# Shaping a nanobody against a Holliday junction resolvase

An arginine projects from a helix of the target, a Holliday junction resolvase, within reach of two of the nanobody's loops. More arginines line the same helix, and nearby lie a short strand and a second helix bearing an aspartate and a leucine.

The target, which may be one domain of the full protein: MNEYEFPNELEVDVERPAKEFAKKRGWFVVKLMRCDIDSMPDDLFHRRGVTMYIEFKRPGEQPSKKQRSRHRELRAHGIPVHVCDNLDTAYDLLA

The starting nanobody: QVQLQESGGGLVQAGGSLRLSCAASERISLYAFMGWFRQAPGREREFLAQIVTRSGRTYYAESVKDRTTISRDNAKNTVYLEMNNLNADDTGIYFCAAYSYNSRNNEDYVDYWGQGTQVTVSS

Predicted starting complex, target first:
């Protein structure tokens, strides 16, 4: 059984449990509080030479067109960018 | 941007198998998922399989899961689809896709599509 699954949806917090899980798995987790460029994903994850951004969303919430465009720009520079609206996906990416 | 190129399509006999490859022009780990979709003549494109690039965890459409395998080789930037026991309903264009938001229920979230490869099943 995966104790990370949590089906409650009045106010689902994907970001906080994912970041706690990441820290336990040895990720250095950084939240970007300020950028001069809009629509940047704001959670950065570093581990053993791997760096990636995760854009956290509420369940079913899709990234905006501006966010998708920014994600494409980051990937064009070799930076992985992912969108997570559930803990299963977050745990798969951060395991 | 990434270019995805499918190969391995063509004419196959009913009851046979197919093995498709999708070569990416950059690391597939840039995207959370790689997936395969197909489009039969006159029908909407349908999801077949997806794989989480970092973990290798797979998901399959219920209609094909008993005879389909998706796999990846991150070092070669390649994703594969194997499907056995083919029938005429498997005829169509097979597309590779890369995406960071799960697109199995809505292909509008796919970030990049391959050009597609034709698979034709004959009796």
């Amino acid at each position: 059984m995966n104790e990370y699954e949590f089906p409650n949806e009045l106010e689902v917090d994907v970001e906080r449990p994912a970041k706690e899980f990441a820290k336990k798995r040895g990720w250095f987790v950084v939240k970007l509080m300020r950028c001069d460029i809009d629509s940047m994903p704001d959670d950065l994850f570093h581990r053993r030479g791997v760096t990636m951004y995760i854009e956290f969303k509420r369940p079913g919430e899709q990234p905006s067109k501006k966010q998708r465009s920014r994600h494409r720009e980051l990937r064009a520079h070799g930076i992985p960018v992912h969108v997570c609206d559930n803990l299963d996906t977050a745990y798969d990416l951060l395991a | 941007q990434v270019q995805l190129q499918e190969s391995g399509g063509g004419l196959v006999q009913a009851g046979g198998s197919l093995r498709l490859s999708c070569a990416a022009s950059e690391r597939i780990s840039l995207y959370a998922f790689m997936g395969w979709f197909r489009q039969a003549p006159g029908r909407e494109r349908e999801f077949l399989a997806q794989i989480v690039t970092r973990s290798g965890r797979t998901y399959y459409a219920e209609s094909v899961k008993d005879r389909t395998t998706i796999s990846r080789d991150n070092a070669k930037n390649t994703v594969y689809l194997e499907m056995n026991n083919l029938n005429a309903d498997d005829t169509g264009i097979y597309f590779c896709a890369a995406y960071s938001y799960n697109s199995r229920n809505n292909e509008d979230y796919v970030d990049y599509w391959g050009q597609g490869t034709q698979v034709t099943v004959s009796s």

Residues are numbered sequentially along each chain, without an antibody numbering scheme. Every structure and every effect on binding here is a computer prediction, with nothing measured. Each round mutates the best design so far, the incumbent, and is judged against it.

## Round 1: position 100 in CDR3

Does mutating serine 100 to alanine strengthen or weaken the predicted complex? It does neither, so the starting design remains the incumbent.

Ser100 hydrogen-bonds to the target's Arg75 and to the backbone of Val81. Alanine gives up those bonds but still rests against His82 and pairs, backbone to backbone, with Val83. The binder's Leu30 also gains a backbone hydrogen bond to Arg75, which may offset the loss.

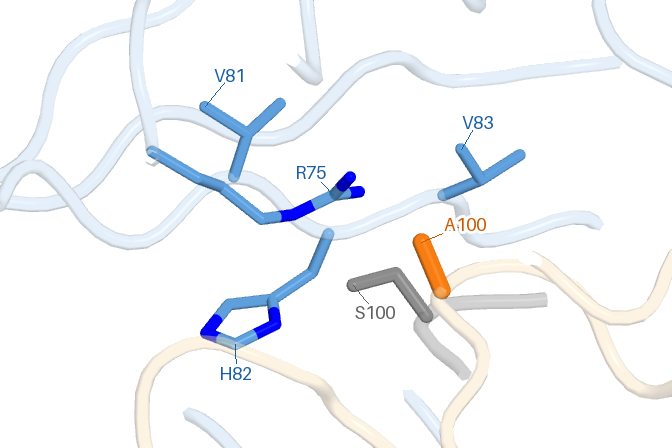
Serine 100 to alanine beside Arg75, Val81, His82 and Val83, with the old side chain gray, the new one orange and the target's residues blue. Here and below, any dashes link polar atoms that lie close in one sampled model; only those that persist from model to model count as bonds in the text.

## Round 2: position 27 in CDR1

Would the arginine 27 to glutamine variant outcompete the incumbent for the target? No, it is predicted to lose, and it is dropped.

Arg27 donates a hydrogen bond to the backbone of Gly78 in a target loop. Glutamine is shorter and uncharged, so it may serve that backbone less well, but its modelled position is too uncertain to tell.

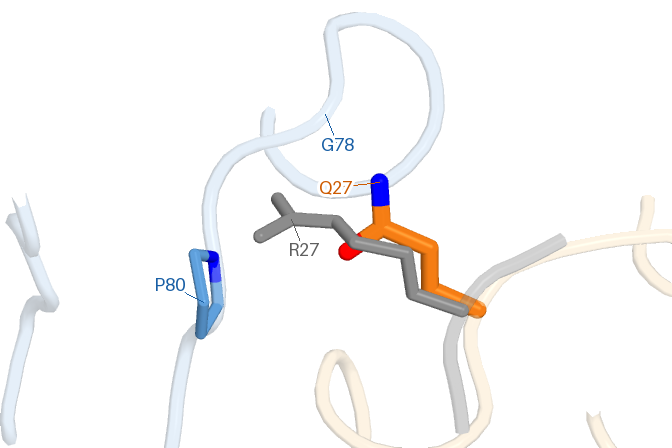
Arginine 27 to glutamine, with the target's Gly78 and Pro80.

## Round 3: position 52 in CDR2

Does mutating valine 52 to glycine reduce the binder's affinity? Yes, predicted affinity falls sharply, and valine stays.

Val52 only grazes the target's Asp92, and the glycine cannot be placed reliably, so contacts do not explain the loss. Glycine makes a backbone more flexible, and valine may be helping CDR2 hold its shape.

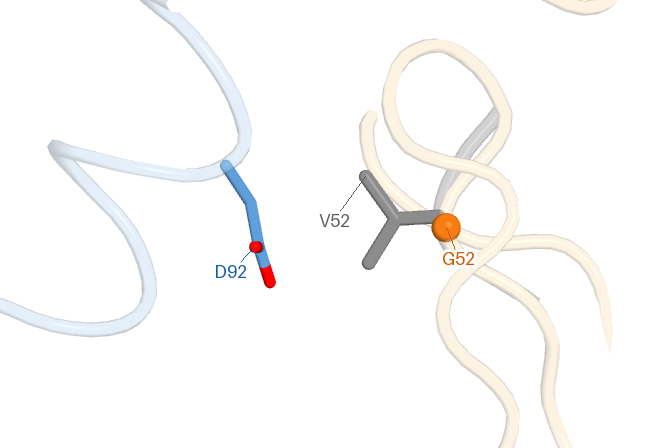
Valine 52 to glycine, near the target's Asp92.

## Round 4: position 109 in CDR3

Does the tyrosine 109 to leucine variant gain or lose affinity? It gains a great deal in the prediction and becomes the incumbent.

Tyr109 lies against the target's Gln62 and hydrogen-bonds to it. Leucine keeps the packing, loses that bond and adds one from its backbone to Arg68. The smaller side chain plausibly lets CDR3 settle closer to the arginine-bearing helix.

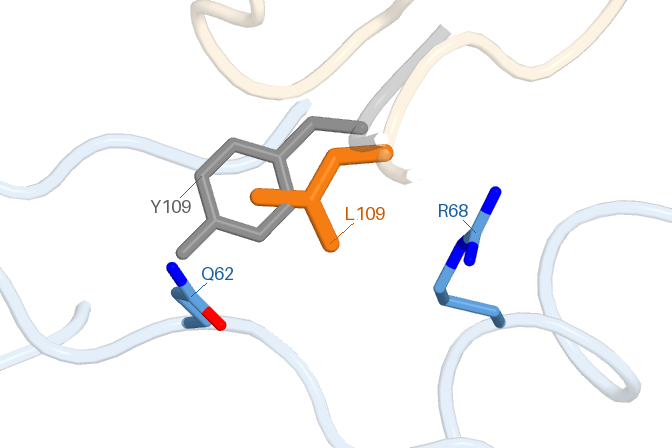
Tyrosine 109 to leucine, with the target's Gln62 and Arg68.

## Round 5: position 111 in CDR3

Does mutating aspartate 111 to asparagine strengthen or weaken the modelled complex? It weakens it greatly, and the incumbent stands.

Asp111 forms salt bridges with the target's Arg68, Arg72 and Arg75. Asparagine, similar in size but neutral, merely brushes Arg75. The binder's Arg54 also loses its packing against Leu93, and its Tyr101 comes away from Gln62 and Pro63. The negative charge appears to anchor more than its immediate surroundings.

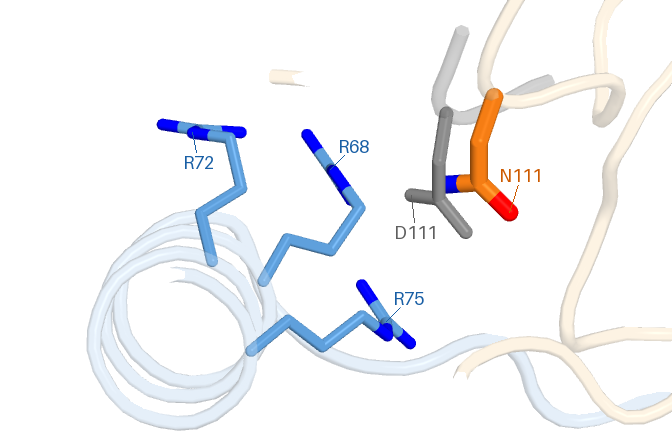
Aspartate 111 to asparagine, with the target's Arg68, Arg72 and Arg75.

## Round 6: positions 27 and 100

Would a variant combining arginine 27 to histidine with serine 100 to leucine outcompete the incumbent? No, it is expected to lose by a wide margin, and neither mutation is kept.

Arg27 bonds to the target's Gly78, while Ser100 sits against the strand from Val81 to Val83. Neither replacement has a dependable modelled position. Histidine may fall short of the loop, or leucine may crowd the strand, but the two effects cannot be separated.

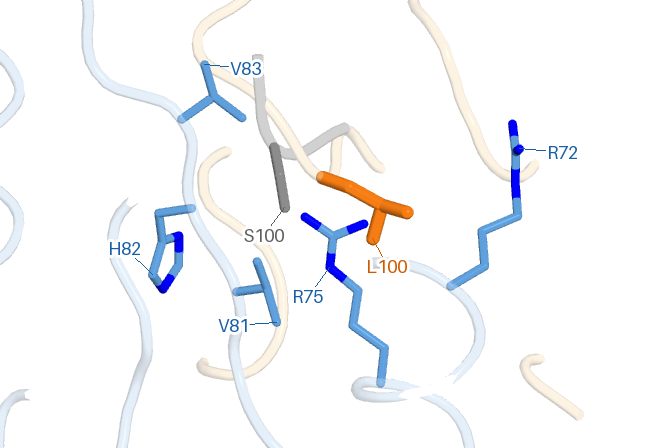
Serine 100 to leucine, with the target's Arg72, Arg75, Val81, His82 and Val83.

## Round 7: positions 54 and 100

Does mutating arginine 54 to isoleucine along with serine 100 to alanine reduce affinity? No, predicted affinity rises, and both mutations enter the incumbent.

Arg54, in CDR2, touches the target's Trp27, Met52 and Leu93 and bonds to the Leu93 backbone, but it lies near the like charge of Arg47. Isoleucine keeps only the nonpolar contact with Leu93. Ala100 again sheds serine's side-chain bonds while holding His82 and Val83. The binder's Leu30 gains contact with Arg75 and backbone bonds to Arg75 and Val81, while its Tyr31 eases off Arg75.

Since alanine alone made no clear difference earlier, relief of charge repulsion is a reasonable guess, though isoleucine is never tested alone.

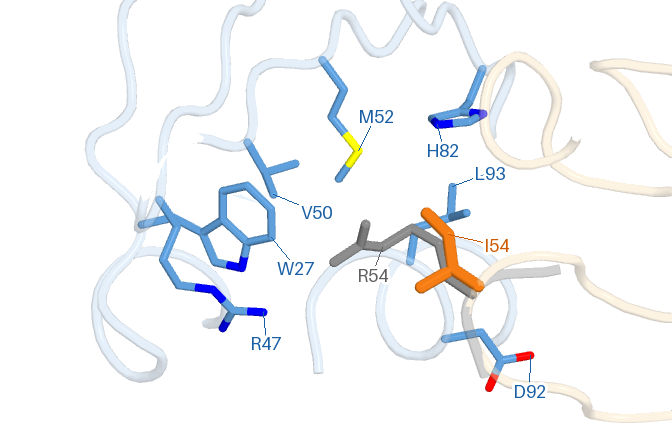
Arginine 54 to isoleucine, with target residues including Trp27, Arg47, Met52 and Leu93.

## Round 8: position 111 in CDR3

Does the aspartate 111 to glutamate variant gain or lose affinity? It loses heavily in the prediction, and aspartate is retained.

In this incumbent, Asp111 forms a salt bridge with the target's Arg68 and a backbone hydrogen bond to Arg72. Glutamate keeps the backbone bond but turns its charge to Arg72 and lies against it. The binder's Leu109 loses its bond to Arg68, and Leu30 and Ala32 slip from Arg75 and Leu93, respectively. Taken with the asparagine result, this suggests that both charge and length matter.

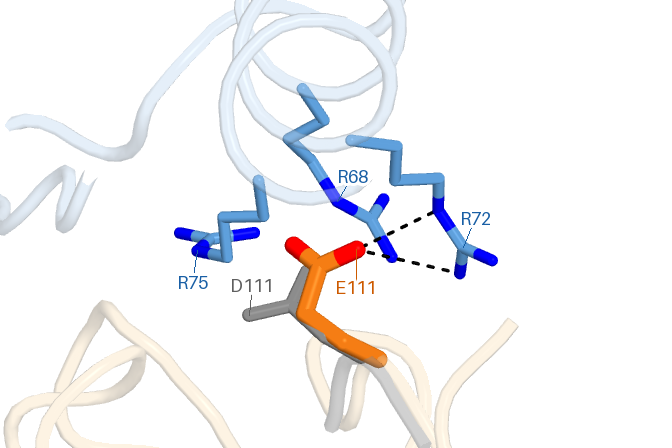
Aspartate 111 to glutamate, with the target's Arg68, Arg72 and Arg75.

## Round 9: position 31 in CDR1

Does mutating tyrosine 31 to aspartate strengthen or weaken the computed complex? It weakens it considerably, so the mutation is discarded.

Tyr31 makes only glancing contact with the target's Arg75, Val81 and His82. An acid might seem a natural partner for Arg75, yet the prediction finds no settled position for it. Perhaps this spot is too sheltered for a charge, which is costly to strip of water.

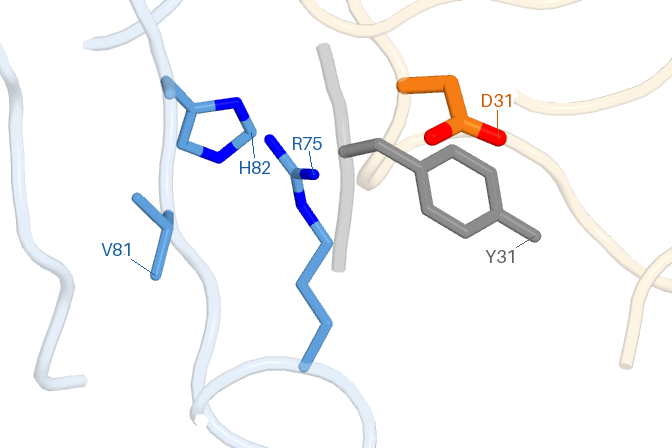
Tyrosine 31 to aspartate, with the target's Arg75, Val81 and His82.

## Round 10: position 57 in CDR2

Would the arginine 57 to asparagine variant outcompete the incumbent? No, it is predicted to lose, and arginine stays.

Arg57 lies against the target's Asp92 and forms a salt bridge with it. Asparagine keeps the contact and offers a neutral hydrogen bond, while the binder's Val52 moves up against Asp92. These apparently fail to replace a pair of opposite charges.

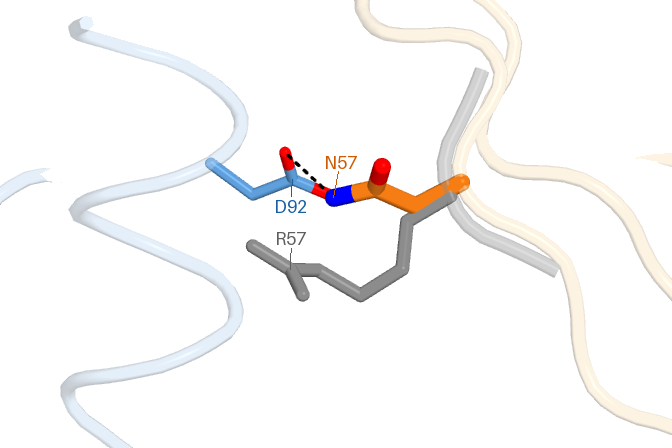
Arginine 57 to asparagine, beside the target's Asp92.

## Round 11: position 31 in CDR1

Does mutating tyrosine 31 to leucine reduce affinity? No, computed affinity increases, and this variant takes over as incumbent.

Where tyrosine skims the target's Arg75, Val81 and His82, leucine sits firmly against Arg75, although the binder's Leu30 loses its backbone bond to that residue. Arginine has a hydrocarbon stem beneath its charged tip, and a compact nonpolar side chain may fit it better than either a large ring or an acid.

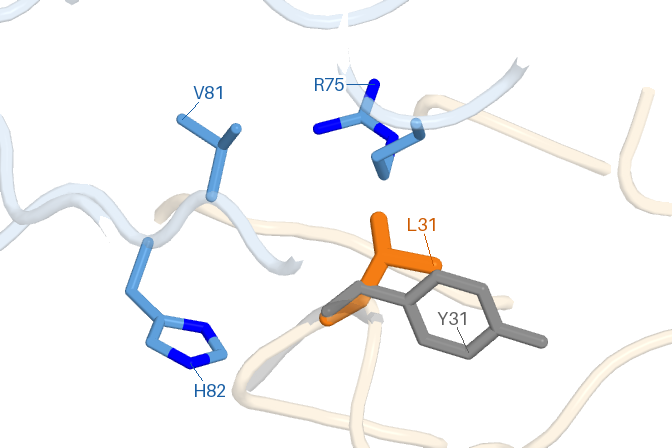
Tyrosine 31 to leucine, with the target's Arg75, Val81 and His82.

## Round 12: position 106 in CDR3

Does the asparagine 106 to tyrosine variant gain or lose affinity? It is predicted to lose affinity and is set aside.

Both side chains only brush the target's Gln62, so the ring adds no real contact. The binder's Asp108, however, loses its backbone hydrogen bond to Arg68, suggesting that the substitution disturbs the shape of CDR3.

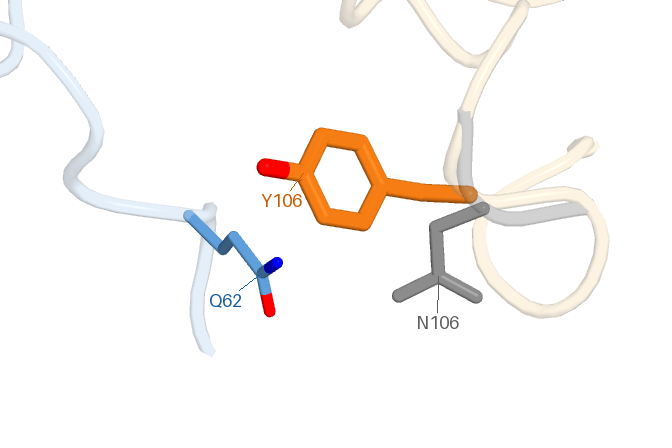
Asparagine 106 to tyrosine, near the target's Gln62.

## Round 13: position 27 in CDR1

Does mutating arginine 27 to isoleucine strengthen or weaken the predicted complex? It weakens it, leaving the incumbent in place.

Isoleucine cannot donate arginine's hydrogen bond to the backbone of the target's Gly78, and it finds no lasting contact of its own. Given that glutamine also falls short, this position seems to call for a long, positively charged donor.

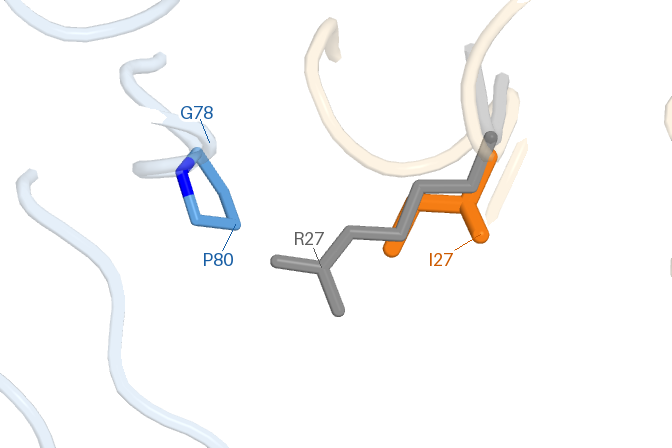
Arginine 27 to isoleucine, with the target's Gly78 and Pro80.

## Round 14: position 101 in CDR3

Would the tyrosine 101 to leucine variant outcompete the incumbent? No, it is expected to trail far behind, and tyrosine is kept.

Tyr101 spreads across the target's Gln62, Pro63, Val83 and Asp85 and hydrogen-bonds to Asp85. Leucine loses both Pro63 and the bond. The binder's Ala100 now leans on Val83 but no longer pairs with its backbone, Ala32 stops packing against His82, and Asp111 loses its salt bridge to Arg75. The ring and its hydroxyl seem to hold the wider interface in register.

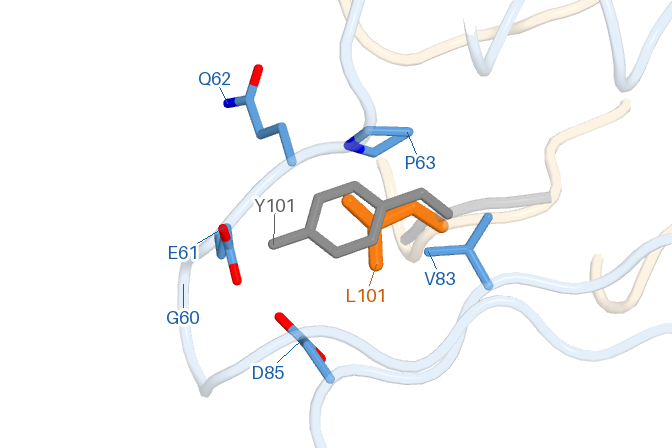
Tyrosine 101 to leucine, with target residues including Gln62, Pro63, Val83 and Asp85.

## Round 15: position 57 in CDR2

Does mutating arginine 57 to tyrosine reduce affinity? Yes, modelled affinity drops steeply, and the incumbent is unchanged.

The salt bridge to the target's Asp92 disappears, and the ring hardly reaches that residue. Tyrosine lacks even the hydrogen bond that asparagine manages, which may explain its larger loss.

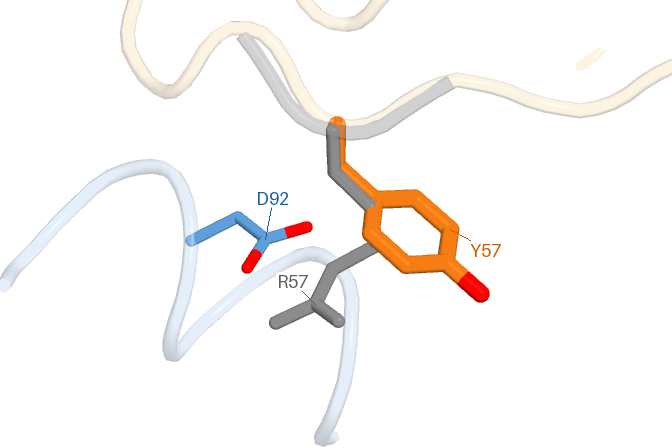
Arginine 57 to tyrosine, beside the target's Asp92.

## Round 16: positions 30 and 55

Does a variant with leucine 30 to isoleucine and serine 55 to arginine gain or lose affinity? It loses affinity in the prediction, so neither mutation carries forward.

In CDR1, isoleucine preserves leucine's contacts with the target's Arg75, Gly78, Ile79 and Pro80 and its backbone pairing with Val81. In CDR2, arginine touches Asp92 as serine does and also reaches Ala95, but forms no salt bridge. The binder's Tyr101 adds contact with Glu61. These contacts do not account for the loss, and neither mutation can be singled out.

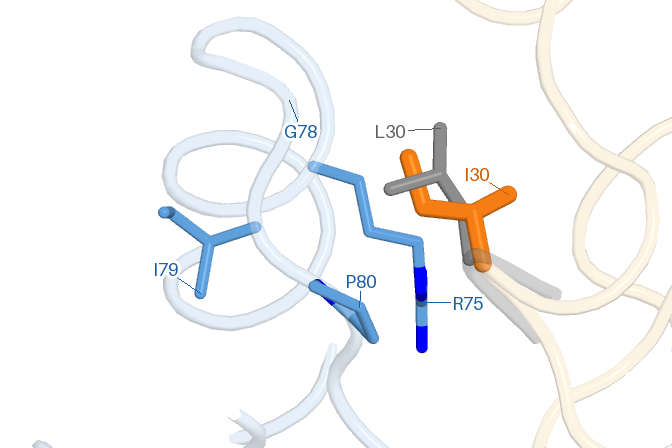
Leucine 30 to isoleucine, with the target's Arg75, Gly78, Ile79 and Pro80.

## What does this target want from a binder?

The best design is the incumbent from round 11: QVQLQESGGGLVQAGGSLRLSCAASERISLLAFMGWFRQAPGREREFLAQIVTISGRTYYAESVKDRTTISRDNAKNTVYLEMNNLNADDTGIYFCAAYAYNSRNNEDLVDYWGQGTQVTVSS

It carries tyrosine 31 to leucine, arginine 54 to isoleucine, serine 100 to alanine and tyrosine 109 to leucine. It is predicted to bind far better than the starting nanobody, with a confidently modelled interface.

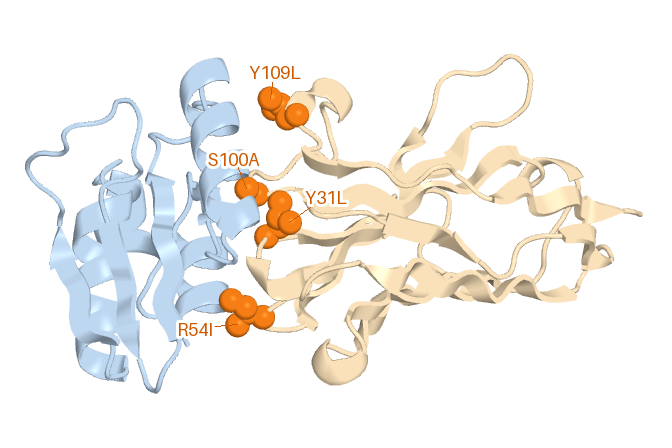
The final complex, with the target pale blue, the binder pale orange and the side chains that differ from the start as orange spheres.

The predictions favor precisely placed charges: the binder's Asp111 among the target's Arg68 and Arg75, Arg57 opposite Asp92, and Arg27 reaching the Gly78 backbone. They also favor Tyr101, with its ring over Pro63 and Val83 and its hydroxyl at Asp85.

Around these anchors, they prefer modest nonpolar side chains: leucine at binder position 31 against Arg75, leucine at 109 against Gln62, and probably isoleucine at 54 against Leu93. Alanine or serine suits position 100. Backbone hydrogen bonds complete the modelled interface, linking the binder's Leu30, Ala32 and Ala100 to the target's strand, and its residues 108 to 110 to Arg68.

The predictions argue against neutralizing or lengthening the binder's Asp111, replacing Arg27, Arg57 or Tyr101, and introducing aspartate at 31, glycine at 52 or tyrosine at 106. More tentatively, they discourage a positive charge near the target's Arg47.